# Exploring a nanobody interface on an excisionase-family protein

A helix glutamate sits amid the site explored here, meeting aromatic, aliphatic and charged side chains of the starting nanobody. It belongs to our target, an excisionase-family DNA binding domain-containing protein from Paenibacillaceae.

Target sequence: MINTNQGQIIKRNMLTFTEAWEDVFEKSISKDKLYAEVRSGRIPHTKIGSKIIFRRDTLEAWFQQQENVNHRVE

Starting nanobody: QVQLVESGGGLVQAEGSLRLSCLVSGDTSSYRSMGWYRQAPGKQREFVARIYRDGSTFYADSVRGRFTISKDNSKKTLYLQMGSLQPEDTAVYYCRLGLSSRYWGQGTQVTVSS

All structures and outcomes here are computed predictions, untested by experiment. Numbering is sequential along each chain, not an antibody scheme. Each design adds a nanobody mutation to the best so far, called the working design, and is compared with it.

## Aspartate in place of Arg50

Arg50, in the binder's CDR2 loop, forms a salt bridge with target Glu60. What happens if its charge is reversed?

Prediction: Binding is greatly reduced, and the model cannot place the nanobody reliably. Aspartate probably trades attraction to Glu60 for repulsion.

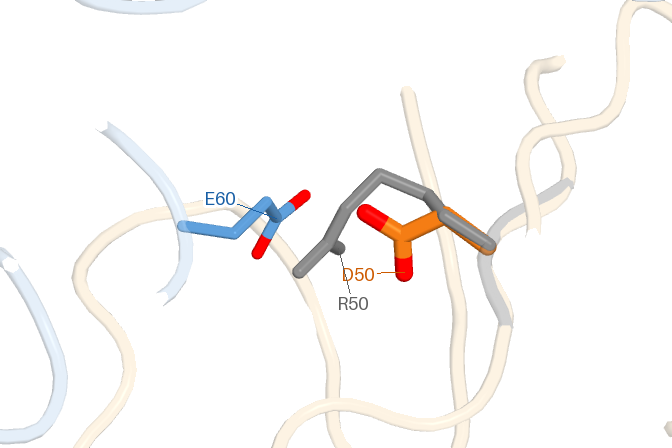
Aspartate in place of Arg50, overlaid on the earlier pose near Glu60, with the old side chain gray, the new orange and target residues blue. Throughout, dashed lines are the polar contacts of just the one model drawn; the text goes by what most predictions agree on, which may be fewer bonds.

## Leucine in place of Arg50

Can a neutral side chain substitute for the arginine that pairs with target Glu60?

Prediction: This design is far less likely to bind, and its pose is uncertain. Leucine brings no repelling charge, so losing the salt bridge may be damaging enough.

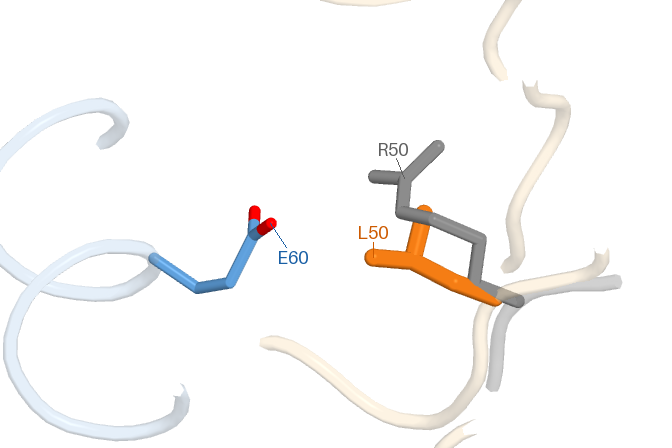
Leucine in place of Arg50, near target Glu60.

## Tyrosine in place of Arg96

In CDR3, Arg96 makes a salt bridge to target Glu67. How does an aromatic ring fare here?

Prediction: The mutation is harmful, leaving no dependable pose. Tyrosine can hydrogen-bond, but lacks the positive charge that presumably suits Glu67.

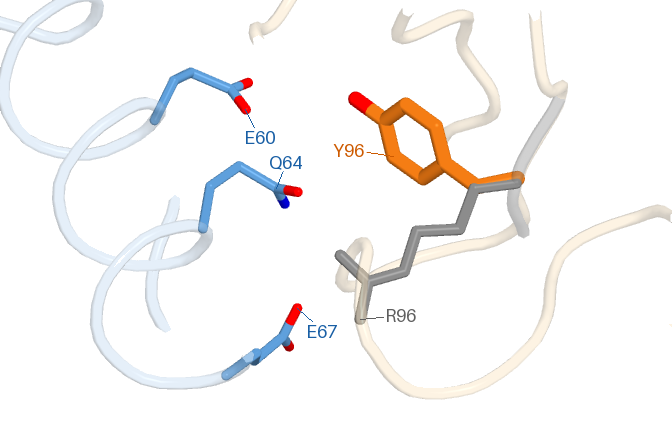
Tyrosine in place of Arg96, overlaid on the earlier pose near target Glu60, Gln64 and Glu67.

## Alanine in place of Thr57

CDR2's Thr57 rests against target Gln8 and forms backbone-to-backbone hydrogen bonds with Ile9 and Lys11. What does a smaller side chain do?

Prediction: Binding improves, and this becomes the working design. Alanine keeps those contacts, while binder Gly55 gains a backbone hydrogen bond to target Gln8 and binder Phe58 now meets Lys11. Less bulk may let the chains settle together.

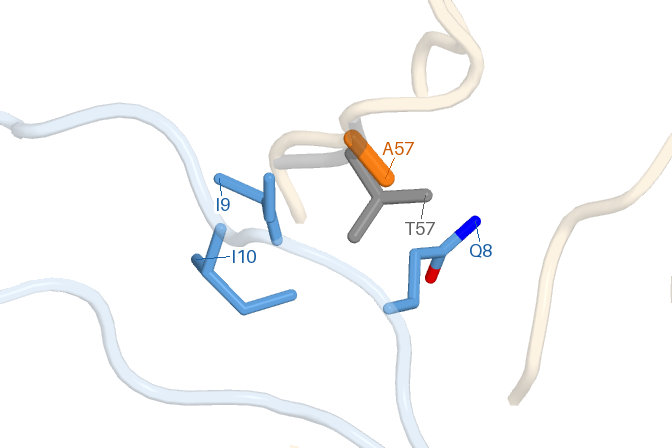
Alanine in place of Thr57, beside target Gln8, Ile9 and Ile10.

## Glutamate in place of Arg96

Arg96 pairs with target Glu67. What if the binder offers a glutamate of its own?

Prediction: Binding is diminished. Glu96 finds no lasting partner on the target, again suggesting that positive charge matters here.

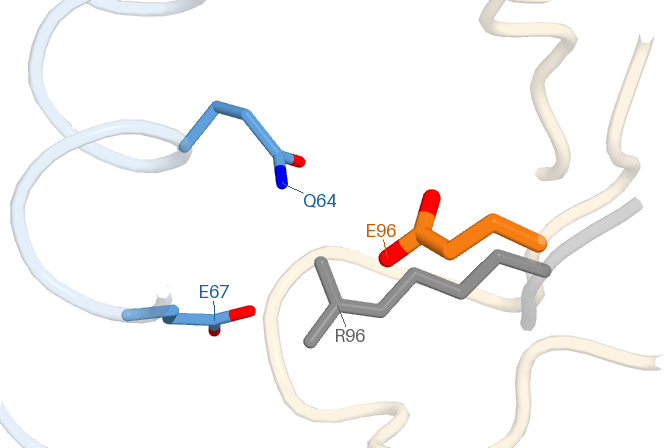
Glutamate in place of Arg96, near target Gln64 and Glu67.

## Methionine in place of Tyr52

Tyr52, in CDR2, lies against target Lys11 and hydrogen-bonds to target Arg56. Can a flexible, nonpolar chain serve?

Prediction: Binding drops sharply, with no trustworthy pose. Methionine lacks both the flat ring and the hydroxyl, and either could matter.

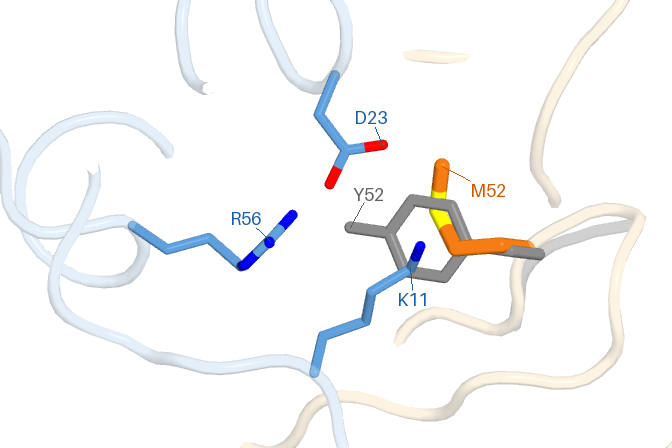
Methionine in place of Tyr52, overlaid on the earlier pose near target Lys11, Asp23 and Arg56.

## Aspartate in place of Ala57

Binder Ala57 touches target Gln8 and pairs its backbone with Ile9 and Lys11. How does a charge fit here?

Prediction: The mutation is very harmful, and the docking becomes uncertain. A carboxylate, larger than a methyl and costly to strip of water, may disrupt the backbone pairing.

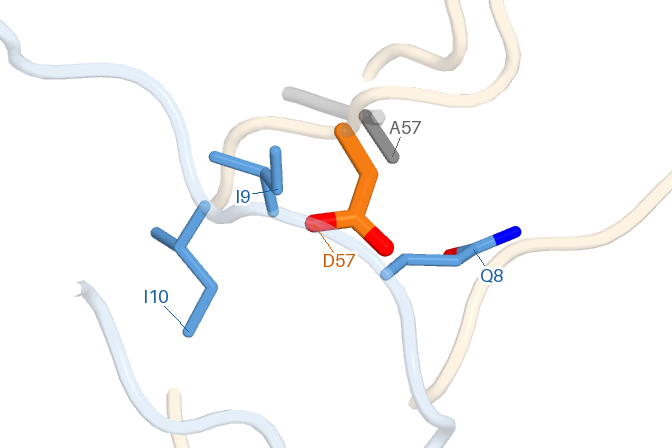
Aspartate in place of Ala57, beside target Gln8, Ile9 and Ile10.

## Glutamate in place of Tyr52

Tyr52 contacts target Lys11 and Arg56, both positive. What does an acid do between them?

Prediction: The design is much less likely to bind, and no clear pose emerges. Opposite charge apparently cannot replace the ring's shape and hydrogen bonding.

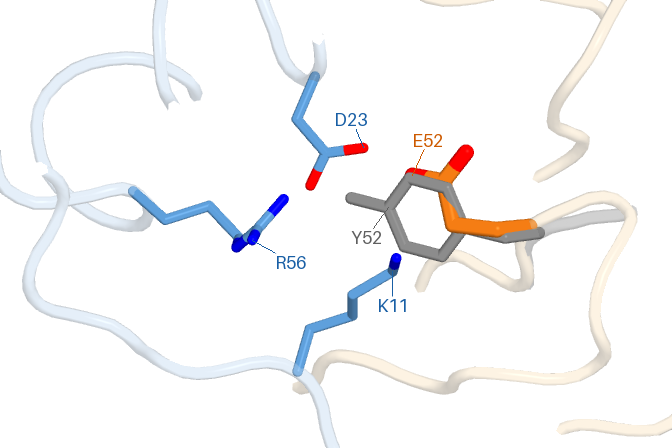
Glutamate in place of Tyr52, overlaid on the earlier pose near target Lys11, Asp23 and Arg56.

## Isoleucine in place of Leu99

In the working design, CDR3's Leu99 nestles against target Val24 and Phe63. Does moving its branch point matter?

Prediction: The mutation boosts binding and is carried forward. Isoleucine retains both neighbors and also reaches target Glu26, so its shape probably fits this largely hydrophobic patch better.

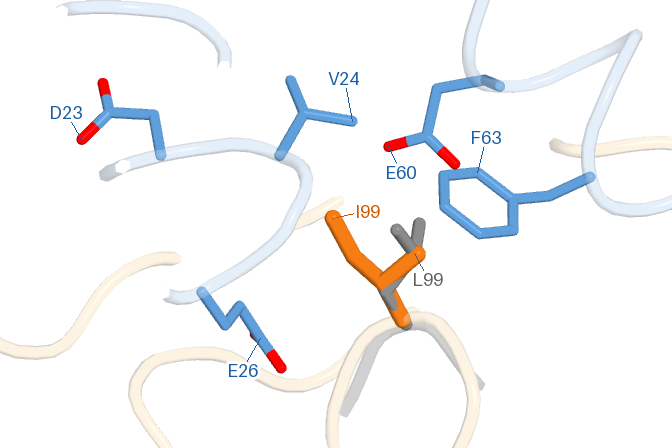
Isoleucine in place of Leu99, among target Asp23, Val24, Glu26, Glu60 and Phe63.

## Leucine in place of Tyr59

CDR2's Tyr59 hydrogen-bonds to target Gln8 and leans on Ile10. What follows from removing its ring and hydroxyl?

Prediction: Binding is essentially unchanged, and the working design keeps tyrosine. Leucine loses the hydrogen bond and only grazes Ile10, suggesting these contacts contribute little.

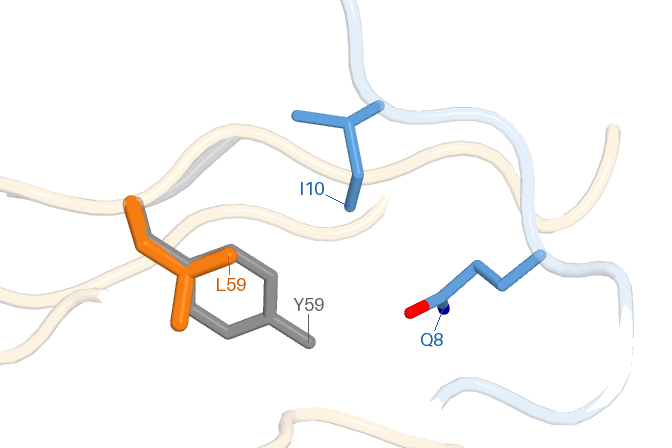
Leucine in place of Tyr59, near target Gln8 and Ile10.

## Aspartate in place of Tyr52

How does a shorter acid fare where Tyr52 meets target Lys11 and Arg56?

Prediction: Binding is greatly diminished, and the model settles on no convincing arrangement. Aspartate probably leaves much of the ring's space empty.

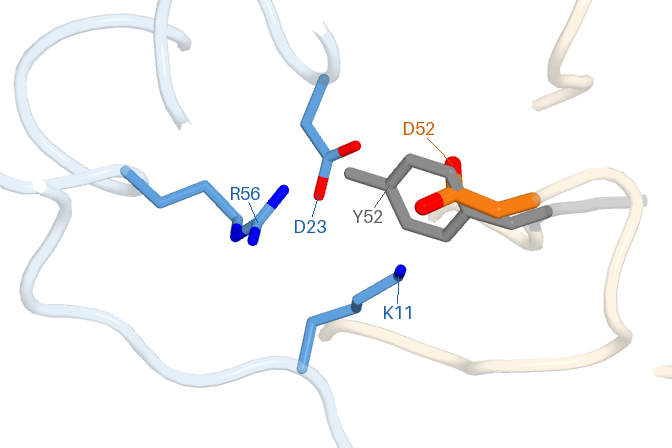
Aspartate in place of Tyr52, overlaid on the earlier pose near target Lys11, Asp23 and Arg56.

## Threonine in place of Ser100

Ser100, in CDR3, touches target Phe63. What difference does an added methyl group make?

Prediction: The mutation is helpful and joins the working design. Thr100 contacts target Phe25 as well as Phe63, and hydrogen-bonds to Glu26 through both backbone and side chain. Binder Ile99 also gains a backbone hydrogen bond to Glu26. Elsewhere, binder Arg32 shifts its packing from Glu26 to Glu22, and Gly55 loses its bond to Gln8. Threonine seems to suit a spot that is both aromatic and polar.

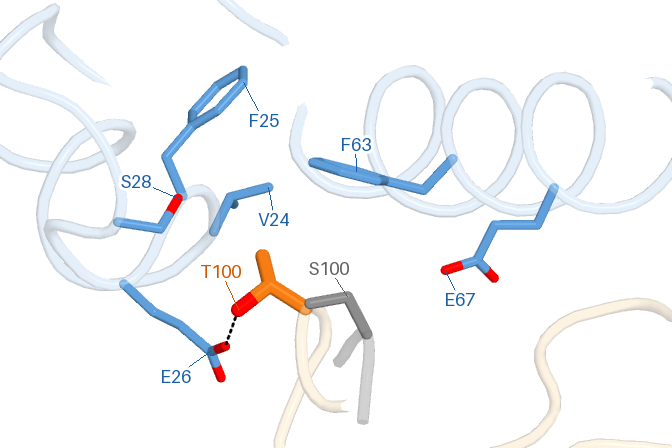
Threonine in place of Ser100, among target Val24, Phe25, Glu26, Ser28, Phe63 and Glu67.

## Histidine in place of Ser33

CDR1's Ser33 only brushes target Glu26. What happens with a larger polar side chain?

Prediction: Binding is strongly reduced. His33 hydrogen-bonds to the backbone of target Asp23 and presses on Glu26, and Gly55 regains its bond to Gln8. However, binder Arg32, Tyr52 and Ile99 lose their packing against target Glu22, Asp23 and Glu26, respectively. The ring may make its own contacts by displacing its neighbors.

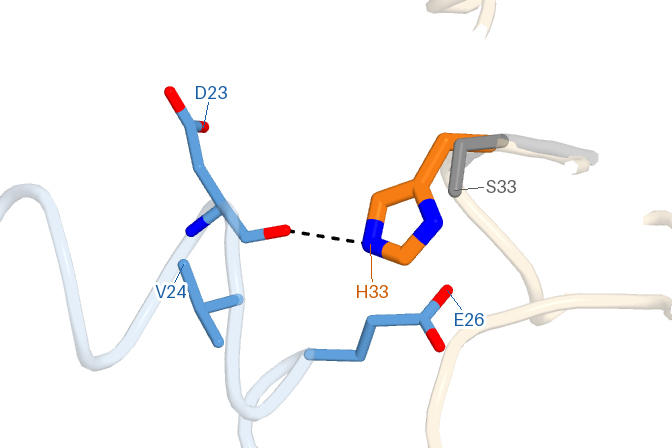
Histidine in place of Ser33, near target Asp23, Val24 and Glu26.

## Valine in place of Ser56

The binder's Ser56, in CDR2, sits against target Ile9 and Lys11. How does a nonpolar replacement fare?

Prediction: The design is far less likely to bind, and its placement is doubtful. Branching beside the paired backbones may crowd them, or the serine hydroxyl may be missed.

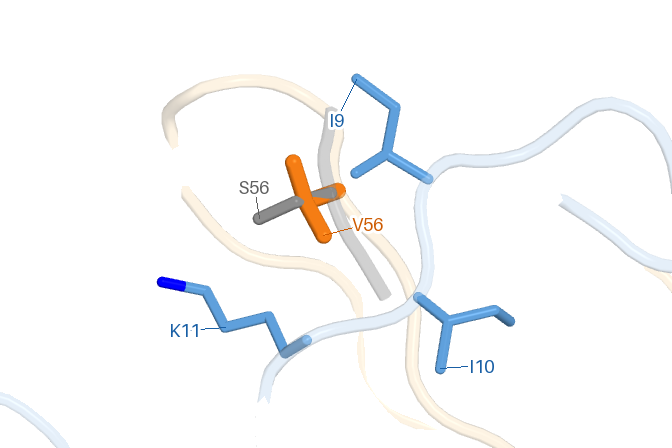
Valine in place of Ser56, beside target Ile9, Ile10 and Lys11.

## Leucine in place of Thr100

Thr100 contacts target Phe25 and Phe63 and hydrogen-bonds to Glu26. What does a purely hydrophobic side chain do?

Prediction: Binding is reduced. Leucine keeps both phenylalanine contacts but loses the hydrogen bonds to Glu26, the likely cause. Binder Arg32 also leaves Glu22, while Gly55 recovers its bond to Gln8.

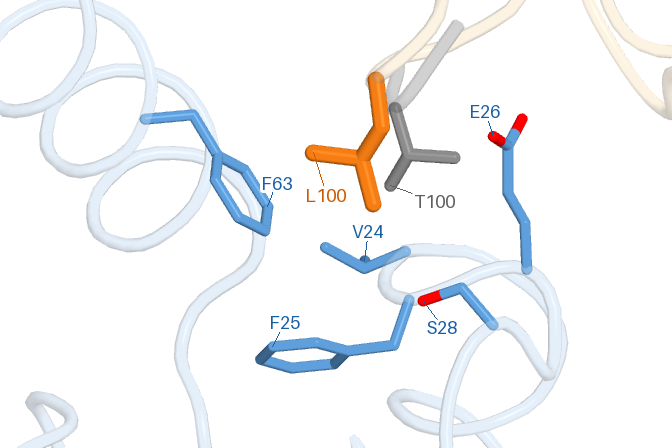
Leucine in place of Thr100, among target Val24, Phe25, Glu26, Ser28 and Phe63.

## Isoleucine in place of Ser56

Ser56 adjoins target Ile9 and Lys11. What about a longer branched side chain?

Prediction: The mutation is very harmful, with no reliable pose. Like valine, isoleucine adds bulk and removes a hydroxyl, so either explanation remains possible.

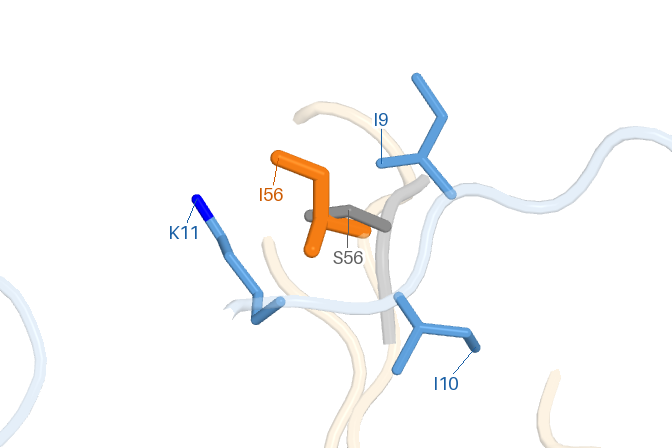
Isoleucine in place of Ser56, overlaid on the earlier pose near target Ile9, Ile10 and Lys11.

## Glutamate in place of Tyr52, with Ile99 and Thr100 present

Tyr52 now touches target Asp23 as well as Lys11 and Arg56. How does glutamate fare in this setting?

Prediction: Binding again falls steeply, and the pose is unresolved. The ring is probably still needed, and Asp23 may also repel an acid.

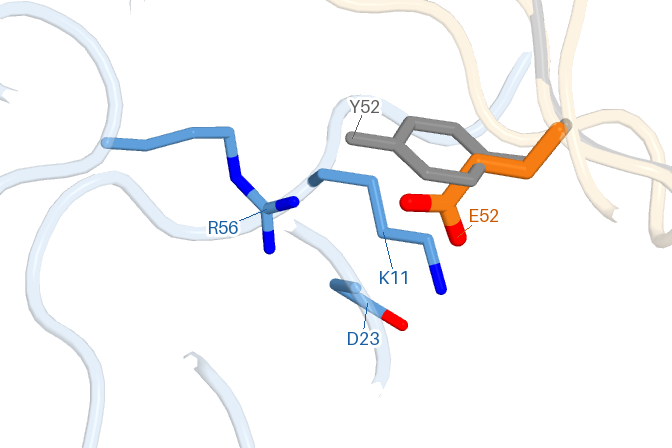
Glutamate in place of Tyr52, overlaid on the earlier pose near target Lys11, Asp23 and Arg56.

## Lysine in place of Gly55

CDR2's Gly55 makes only glancing contact with target Gln8. What does a long, positive side chain change?

Prediction: The mutation is harmless but brings no clear gain, so glycine stays. Lys55 forms a backbone hydrogen bond to Gln8, and its side chain probably faces solvent.

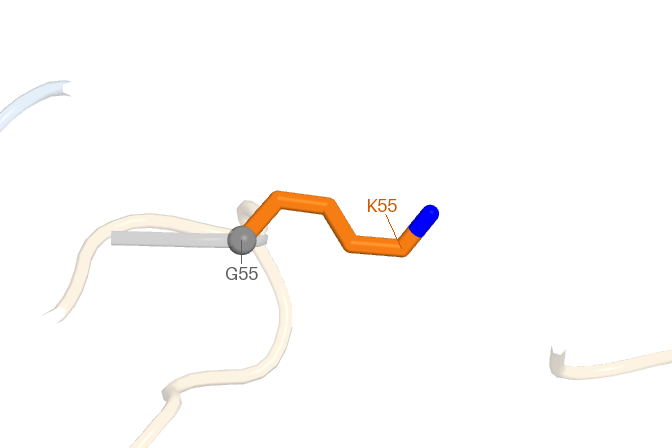
Lysine in place of Gly55, with no target residue close enough to draw.

## The final design

The best design carries alanine in place of Thr57, isoleucine in place of Leu99 and threonine in place of Ser100. Its interface is confidently modelled, and its predicted binding is greatly improved over the start.

Final nanobody: QVQLVESGGGLVQAEGSLRLSCLVSGDTSSYRSMGWYRQAPGKQREFVARIYRDGSAFYADSVRGRFTISKDNSKKTLYLQMGSLQPEDTAVYYCRLGITSRYWGQGTQVTVSS

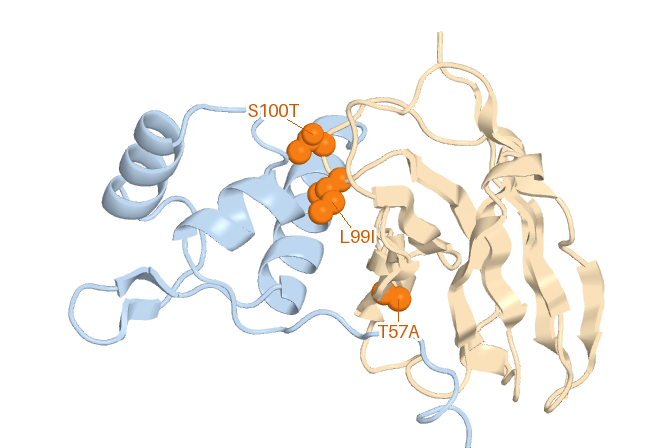
The final complex, with the target pale blue, the binder pale orange and the mutated side chains as orange spheres.

## What this target wants

The predictions favor arginines at binder positions 50 and 96, facing target Glu60 and Glu67, and tyrosine at 52, against target Lys11, Asp23 and Arg56. Where CDR2 pairs with the backbone of target Ile9 and Lys11, they favor small residues: serine at 56 and alanine at 57.

In CDR3, they prefer isoleucine at 99, against target Val24 and Phe63, and threonine at 100, combining aromatic contacts with hydrogen bonds to Glu26. Binder positions 55 and 59 tolerate the replacements tried.

The model argues against acids at binder positions 50, 52, 57 and 96, and against losing either arginine's charge or the tyrosine at 52. It also disfavors branched hydrophobic residues at 56, leucine at 100 and histidine at 33, where new contacts come at the expense of existing ones.